# Fitting a minibinder to a sea anemone glutathione transferase

This site on a glutathione transferase from Actiniaria poses a mixed chemical problem. A helix presents nonpolar side chains beside a lysine, while nearby loops mix aromatic rings with charged and polar groups. A binder must cover greasy surface without stranding polar atoms away from water or a partner.

Target sequence: MSKPAIGYWNVRGLAEGILYLLNYTKTDYELVEYVTGDGPDYNKDGWLSVKEKLGLPFPNLPYYVEGDLKFTQSLAIMRHIASKHDLCGKTVEQRAFCDCLSLESLDFILGFVKATYFCQNFDEDIKVYLKNIRTNVKRFANYLGEKPYMTGQDITFADFMFWEAMDQLRTLDPTVFDEHPNLKNYMKRIAELPGMKEYLSFQESSARPISNKMAKWGTKFIARPSN

Starting minibinder, 87 residues: GKLSNEEYKERLDAAMLFLARIVLTNGGPISYEVYKQAMSILYGDDDDDDDDYEDISEEEYNKKYPNDGSGFQLMMKKLNKFSKKIK

Here is the predicted structure of the unmutated complex.
């Protein structure tokens, strides 16, 4: 079986959960990073020059290449990796909520990107976002309840997508979990998993930023809150 | 005619979410096609009676923004202009 390659921008963005999952499963992989140039042009020629030459049926980022298997869509990539390791849920109900939660986490990340890239006045607008997002955080905390993982007793790939969504949020506002000790404990539990722990150390030492250069926030590395 | 304040917010929100997916994935240049789709989300394809939004042609866009990243600044200006319709 050939070593998979993952292509993405040189940021956390939408694809970092894939890397968490690869490291948790101890999968050897190659990361191919593409760089966005500085403003105001944000040159993307490094990606555009190869986009149509990679043999992807639907050229996009992130992409996954494993021998002749070549495809895109971050959640499809995560599901493919997870299926090799029985991390898609063990019951019909767990599988349904693995899908539900991974899609809710994707929606959350897109809302976060909307707020951090496209607001008109960041300093004012981000305060409104942070006030409003607490309803969603409360819904996630309530759903987690006392479970060790989001779908129950078994970890799934949705935990890694969800963890990334929450880690981006708490890096923006370290107080968002102050009313949710179960989420704080969950974040620590996932971060301490073998493979994950080692990858997070690498993520910090390599100074991977959350956002690409077009954003109003997170374009440079920001250390996650210590608690 | 004019939209309600809530309808303006909804259109702005939808356009920003569309763009959010673009910048995270393909990261594609704000190509003319992406730009036009965002503008269509903001202004609609028809029923915008009192708003003449004659806009840049594809030929003019590609001449001015041949580096696909440079159209981002135009897109931000259009989002800002539209946001001023919201009270």
């Amino acid at each position: 079986m050939s070593k998979p390659a993952i292509g993405y921008w040189n940021v956390r963005g939408l694809a970092e959960g894939i890397l968490y999952l690869l490291n948790y499963t101890k999968t050897d992989y190659e990361l191919v990073e593409y760089v966005t140039g500085d403003g105001p042009d944000y040159n993307k020629d490094g990606w555009l020059s190869v986009k149509e030459k990679l043999g992807l049926p639907f050229p996009n980022l992130p992409y996954y290449v494993e021998g002749d298997l070549k495809f895109t869509q971050s959640l499809a990539i995560m599901r493919h990796i997870a299926s090799k390791h029985d991390l898609c849920g063990k019951t019909v109900e767990q599988r349904a909520f693995c899908d539900c939660l991974s899609l809710e986490s994707l929606d959350f990340i897109l809302g976060f990107v909307k707020a951090t890239y496209f607001c008109q006045n960041f300093d004012e607008d981000i305060k409104v976002y942070l006030k409003n997002i607490r309803t969603n955080v409360k819904r996630f905390a309530n759903y987690l309840g006392e479970k060790p993982y989001m779908t129950g007793q078994d970890i799934t790939f949705a935990d890694f997508m969800f963890w990334e969504a929450m880690d981006q949020l708490r890096t923006l506002d370290p107080t968002v979990f102050d009313e949710h000790p179960n989420l704080k404990n969950y974040m620590k539990r996932i971060a301490e998993l073998p493979g994950m722990k080692e990858y997070l150390s690498f993520q910090e030492s390599s100074a991977r930023p959350i956002s690409n250069k077009m954003a109003k926030w997170g374009t440079k590395f920001i250390a996650r809150p210590s608690n | 005619g004019k939209l309600s304040n809530e309808e303006y917010k909804e259109r702005l929100d939808a356009a920003m979410l569309f763009l959010a997916r673009i910048v995270l994935t393909n990261g594609g240049p704000i190509s003319y096609e992406v730009y036009k789709q965002a503008m269509s989300i903001l202004y609609g394809d028809d029923d915008d009676d009192d708003d003449d939004y004659e806009d840049i042609s594809e030929e003019e866009y590609n001449k001015k923004y041949p580096n696909d990243g440079s159209g981002f600044q135009l897109m931000m200006k259009k989002l800002n202009k539209f946001s001023k319709k919201i009270k």

Every structure and binding outcome here is computed rather than measured.

## 1. Val23Leu and Gly69Tyr

Problem: How does the starting binder respond to Val23Leu in helix 1 and Gly69Tyr in helix 4?

Solution: The mutant comes out behind in the prediction. Leu23 still meets target Tyr117 and Phe118, but loses valine's packing against Met214 and backbone hydrogen bond to Asn212. Tyr69 keeps the backbone bond to target Asp41 and adds packing along that loop, which apparently does not compensate. The starting design stays.

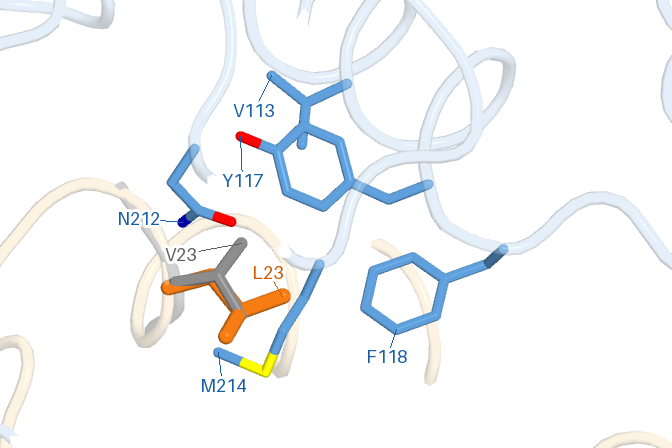
Val23Leu, with the old side chain gray, the new one orange, and target residues including Tyr117, Phe118 and Met214 blue. These views use one predicted model apiece and draw its polar contacts as dashes; the text counts only contacts that most of the models share.

## 2. Arg21Met and Leu24Gly

Problem: What follows from Arg21Met and Leu24Gly, both in helix 1?

Solution: The pair is predicted to destabilize the complex and is dropped. Leu24 nestles against target Gly13, Leu14 and Val113, its backbone bonded to Tyr8, whereas glycine only grazes this patch. Met21 loses most of arginine's contact with target Leu110. Lost packing and glycine's weak helix propensity are plausible causes.

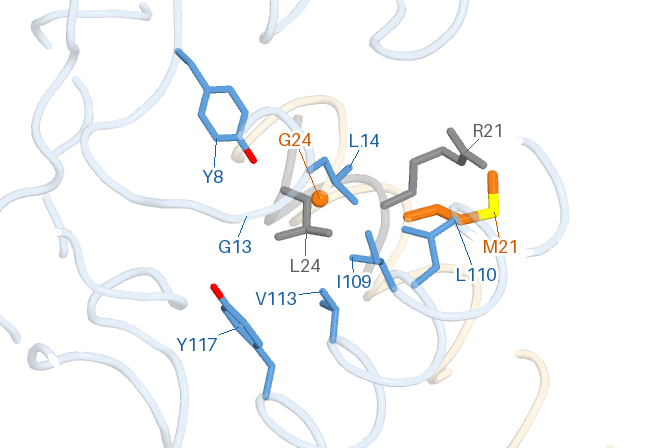
Leu24Gly and Arg21Met beside target Tyr8, Leu14, Leu110 and Val113.

## 3. Asn26Gln and Asp68Pro

Problem: What happens with Asn26Gln at the end of helix 1 and Asp68Pro at the start of helix 4?

Solution: This mutant is a better predicted binder and becomes the best design so far. Asn26's hydrogen bonds to target Trp47, Lys51 and Asn60 give way to a bond from Gln26's backbone to target Lys44. Asp68 has no lasting partner, but Pro68 rests against target Tyr42 and Lys44, and binder Asn67 now hydrogen-bonds to target Asp41. Proline suits a helix's first turn and may steady this region, though neither substitution is tested alone.

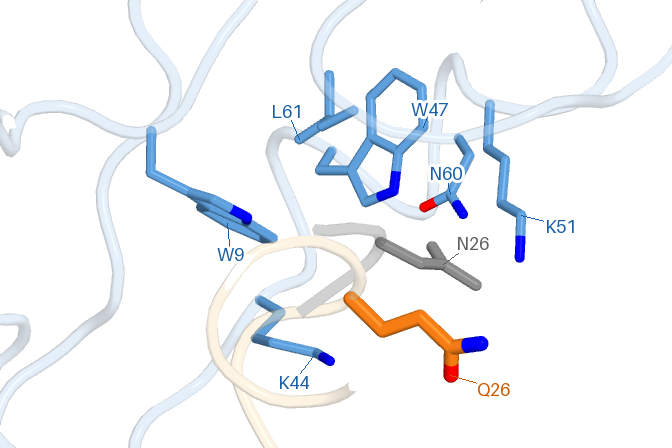
Asn26Gln near target Lys44, Trp47, Lys51 and Asn60.

## 4. Gln26Asn, Asn80Glu and Ser83Ala

Problem: How does the reversal Gln26Asn fare alongside Asn80Glu and Ser83Ala in helix 4?

Solution: The combination is predicted to be deleterious and is set aside. Asn26 trades the bond to target Lys44 for bonds to Lys51 and Asn60. Glu80's backbone bonds to target Gln120, which Asn80 only brushes, and Ala83 packs there as serine does. These contacts do not explain the decline.

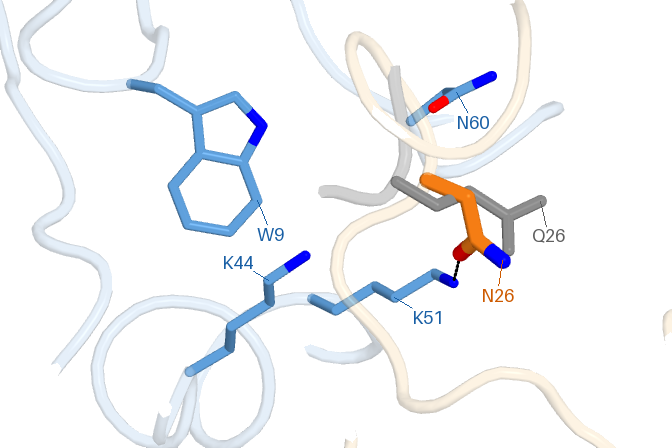
Gln26Asn near target Trp9, Lys44, Lys51 and Asn60.

## 5. Leu24Asn and Phe72Trp

Problem: What is the effect of Leu24Asn together with Phe72Trp in helix 4?

Solution: The mutant falls behind the best design so far in the prediction. Asn24 gains hydrogen bonds to target Tyr117 and Asn212 but gives up packing against Gly13 and Val113. Trp72 keeps phenylalanine's contacts with target Phe118 and Met214 and adds Tyr117. The new bonds may not repay the cost of stripping water from an amide.

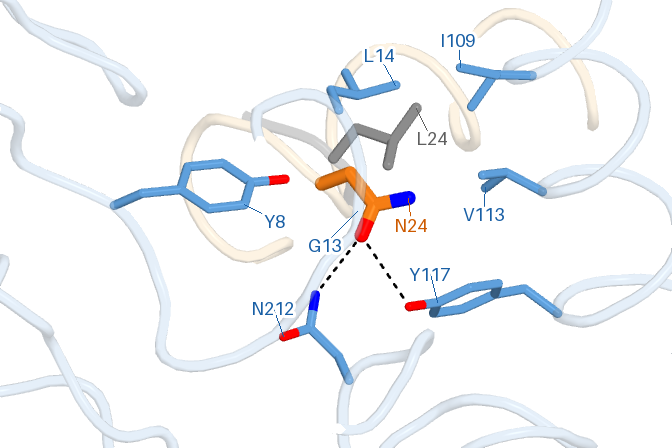
Leu24Asn among target Leu14, Val113, Tyr117 and Asn212.

## 6. Thr25Asn and Asn67Lys

Problem: How do Thr25Asn in helix 1 and Asn67Lys in the loop before helix 4 perform?

Solution: They give a poorer predicted binder and are not kept. Asn25 retains the backbone bond to target Trp9 and adds a bond to Leu61's backbone. Lys67, despite its complementary charge, loses asparagine's hold on target Asp41. Binder Gly69 also loses its bond there, and Pro68 leaves target Tyr42, suggesting a loosened grip on that loop.

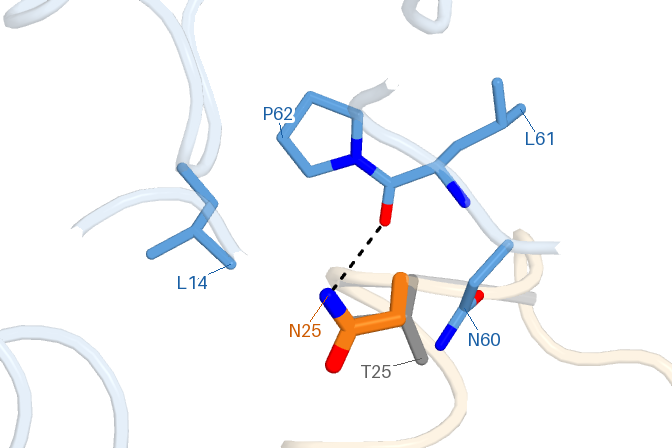
Thr25Asn beside target Leu14, Asn60, Leu61 and Pro62.

## 7. Leu17Trp, Thr25Ile and Gly27Val

Problem: What comes of Leu17Trp and Thr25Ile in helix 1, plus Gly27Val just beyond it?

Solution: The set is predicted to be severely damaging and is discarded. Trp17 adds target Gly111 to leucine's contacts, and Val27 leans on target Trp9, which glycine hardly reaches. However, position 25's backbone bond moves from target Trp9 to Asn60, and binder Leu24 loses its bond to target Tyr8. The extra bulk may pry the helix end from the target strand.

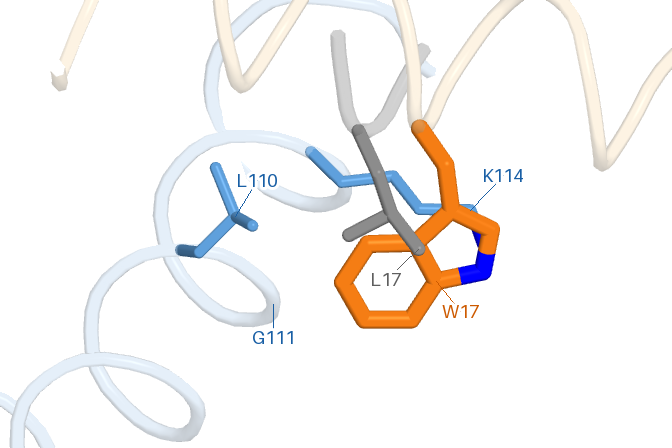
Leu17Trp beside target Leu110, Gly111 and Lys114.

## 8. Leu24Met, Thr25Tyr and Met76Leu

Problem: Where does a mutant with Leu24Met, Thr25Tyr and, in helix 4, Met76Leu stand?

Solution: It comes out far behind in the prediction. Met24 keeps leucine's contacts and adds target Ile109 and Leu110, while Leu76 meets target Phe118 as methionine does. Tyr25 lies against target Leu14 but lacks threonine's backbone bond to Trp9. That loss may matter, although the three substitutions cannot be separated.

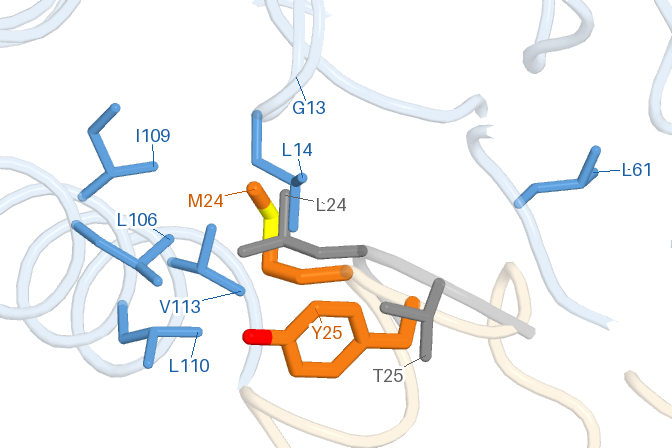
Leu24Met and Thr25Tyr among target Leu14, Leu61, Ile109 and Leu110.

## 9. Leu17Met and Ala20Leu

Problem: How does helix 1 respond to Leu17Met and Ala20Leu?

Solution: The pair is predicted to destabilize the complex greatly, so neither is retained. Met17 keeps target Leu110 but loses Lys114. Leu20 extends beyond alanine's partners, target Leu110 and Val113, to Lys114 and Phe118. Meanwhile binder Leu19 and Val23 both lose target Phe118, so the larger side chain may be crowding out its neighbours.

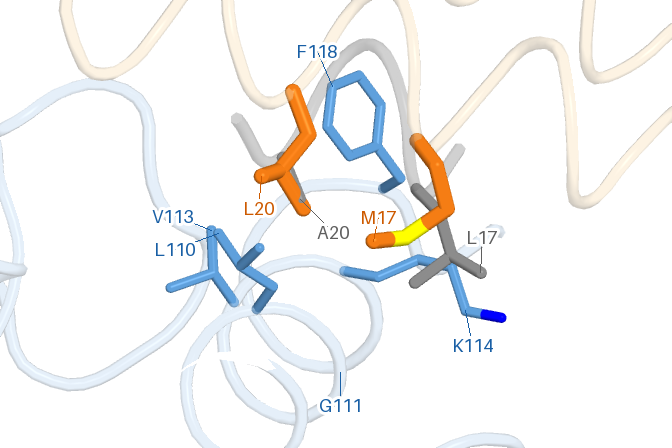
Ala20Leu and Leu17Met near target Leu110, Val113, Lys114 and Phe118.

## 10. Gln26Met and Asn67Lys

Problem: What happens when Gln26Met accompanies Asn67Lys?

Solution: A much poorer predicted binder results, and the best design so far stands. Met26 lacks glutamine's backbone bond to target Lys44 and only skims its largely polar surroundings. Lys67 touches target Asp41 without asparagine's hydrogen bond, and binder Pro68 again loses target Tyr42. Both substitutions may weaken the hold on this loop.

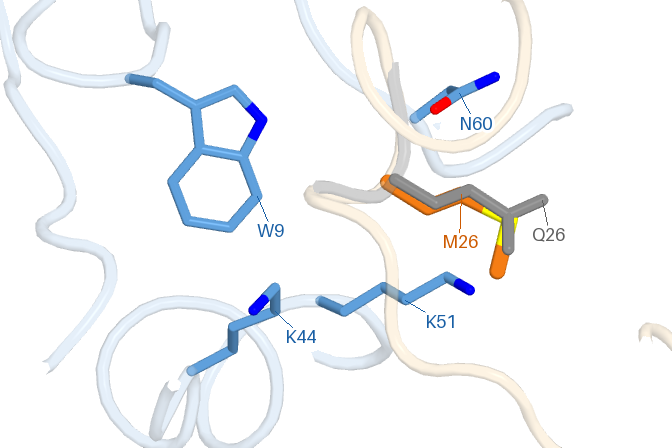
Gln26Met near target Trp9, Lys44, Lys51 and Asn60.

## 11. Met16Gln, Pro29Leu and Asn67Thr

Problem: What follows from Met16Gln in helix 1 with the loop substitutions Pro29Leu and Asn67Thr?

Solution: Together they are predicted to be beneficial, and all three are carried forward. Gln16 preserves methionine's packing against target Lys114 and Phe118, and its amide adds a hydrogen bond to Phe118's backbone. Leu29 reaches target Lys44 and Leu48, where proline no longer makes steady contact. Thr67 stays against target Asp41 but loses the hydrogen bond. The new contacts probably outweigh that loss, though the credit cannot be divided.

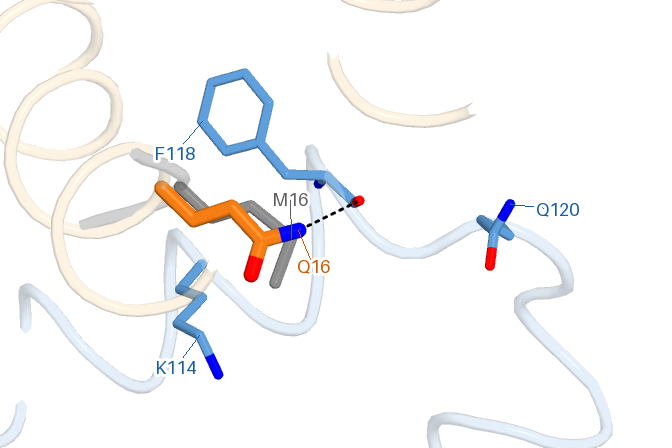
Met16Gln beside target Lys114, Phe118 and Gln120.

## 12. Lys2Asn and Met76Gln

Problem: How do Lys2Asn, near the binder's amino terminus, and Met76Gln fare?

Solution: They are predicted to be neutral and are not adopted. Neither residue at position 2 engages the target steadily. Gln76 loses most of methionine's packing against target Phe118, which suggests that this contact contributes little.

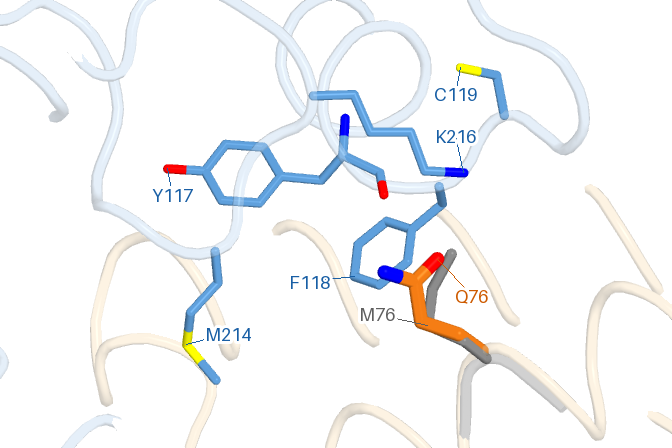
Met76Gln near target Tyr117, Phe118, Met214 and Lys216.

## 13. Asp45Glu and Met76Gln

Problem: What if Met76Gln is paired with Asp45Glu in a binder loop?

Solution: The mutant comes out about level in the prediction, leaving the best design so far unchanged. Position 45 has no lasting target contact either way. This time Gln76 keeps the packing against target Phe118 and bonds to Tyr117's backbone, without evident gain.

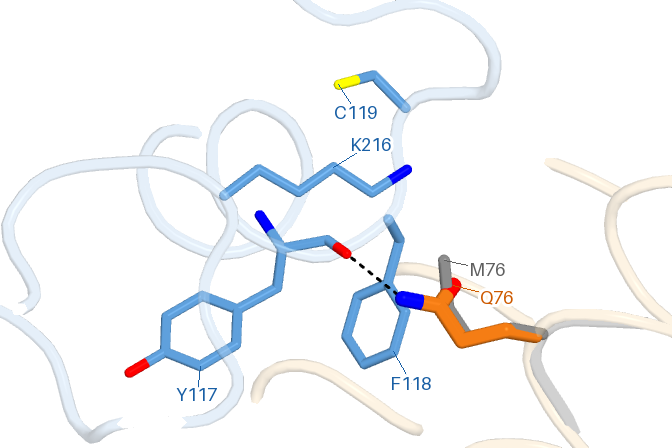
Met76Gln beside target Tyr117, Phe118, Cys119 and Lys216.

## 14. Leu17Phe and Leu24Ala

Problem: What is the effect of Leu17Phe with Leu24Ala?

Solution: The pair is predicted to be deleterious and is dropped. Phe17 holds target Leu110 but loses Lys114. Ala24 retains the backbone bond to target Tyr8 and contact with Leu14, but not with Gly13, Ile109 or Val113. A methyl group probably underfills this nonpolar patch.

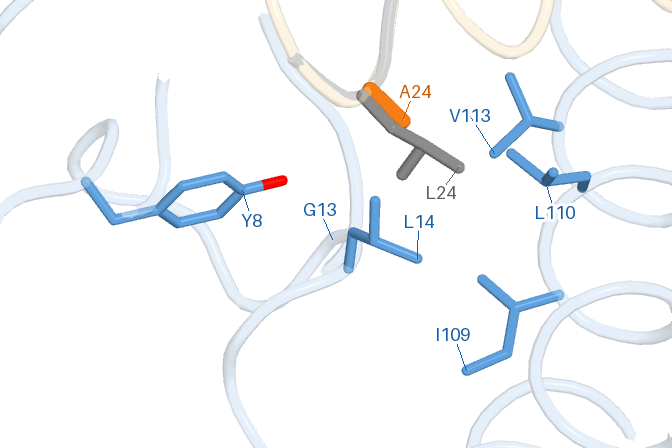
Leu24Ala among target Gly13, Leu14, Ile109 and Val113.

## 15. Leu19Trp, Ala20Phe and Ser70Ile

Problem: What comes of Leu19Trp and Ala20Phe in helix 1, with Ser70Ile in helix 4?

Solution: The set is predicted to be highly damaging and is discarded. Beforehand, Leu19 meets target Phe118, Ala20 meets target Leu110 and Val113, and Ser70 grazes target Pro40. The mutant cannot be placed reliably on the target, so its contacts are unknown. Crowding by the aromatic rings is one possible cause.

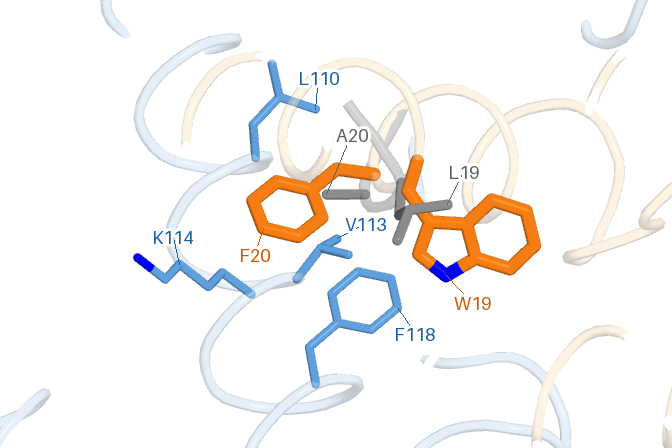
Ala20Phe and Leu19Trp with target Leu110, Val113, Lys114 and Phe118.

## 16. Asp13Thr and Ser31Thr

Problem: How do Asp13Thr in helix 1 and Ser31Thr in a loop perform?

Solution: They are predicted to be tolerated, with no advantage, and are not kept. Thr13 still lies against target Lys114 but cannot form aspartate's salt bridge, and position 31 remains without a steady partner. Competition from water may make that bridge worth little.

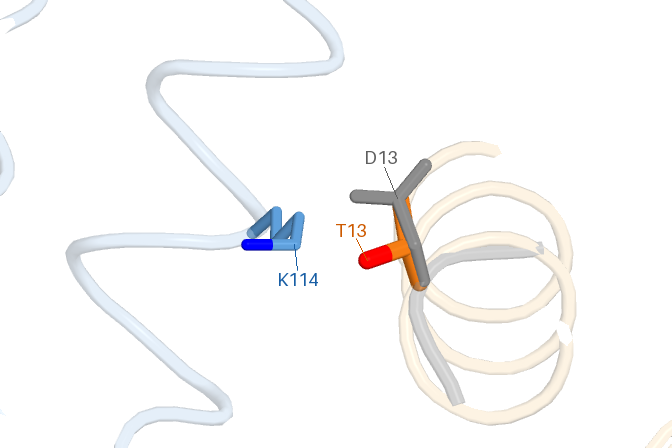
Asp13Thr beside target Lys114.

## What this target wants from a binder

The best design overall is mutant 11, a far better predicted binder than the start. It carries Met16Gln, Asn26Gln, Pro29Leu, Asn67Thr and Asp68Pro.

Final sequence: GKLSNEEYKERLDAAQLFLARIVLTQGGLISYEVYKQAMSILYGDDDDDDDDYEDISEEEYNKKYPTPGSGFQLMMKKLNKFSKKIK

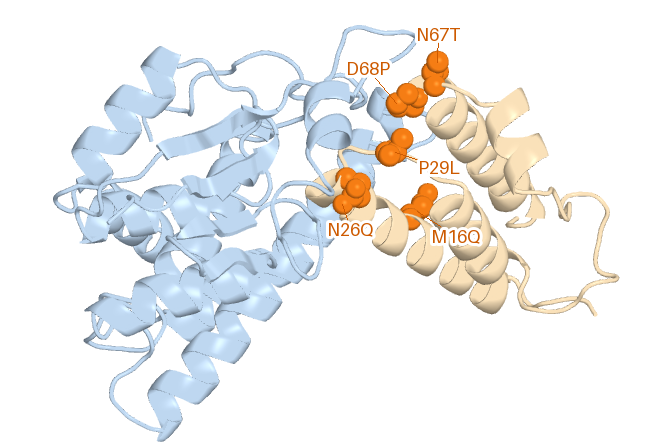
The whole final complex, with the target pale blue, the binder pale orange and side chains that differ from the start as orange spheres.

Because every mutant combines substitutions, preferences at single positions are inferences. The predictions favor a closely fitted binder helix 1: small Ala20, with aliphatic Leu17, Leu19 and Val23, against the target surface from Leu110 to Phe118. They favor leucine at binder position 24 to fill the patch around target Leu14, and backbone bonds from binder Leu24 and Thr25 to target Tyr8 and Trp9.

Around this core, the favored binder has Gln16, which both packs and hydrogen-bonds, polar Gln26, and nonpolar Leu29 against target Leu48. Binder Thr67, Pro68 and Gly69 hold the target loop around Asp41, while aromatic Phe72 covers target Phe118 and Met214. Binder positions 13 and 76 appear more forgiving.

The predictions disfavor mutants with bulk at binder positions 20 or 25, lysine at 67, or any tested replacement for Leu17 or Leu24. Added contacts are not expected to help when they displace the packing and backbone bonds of this core.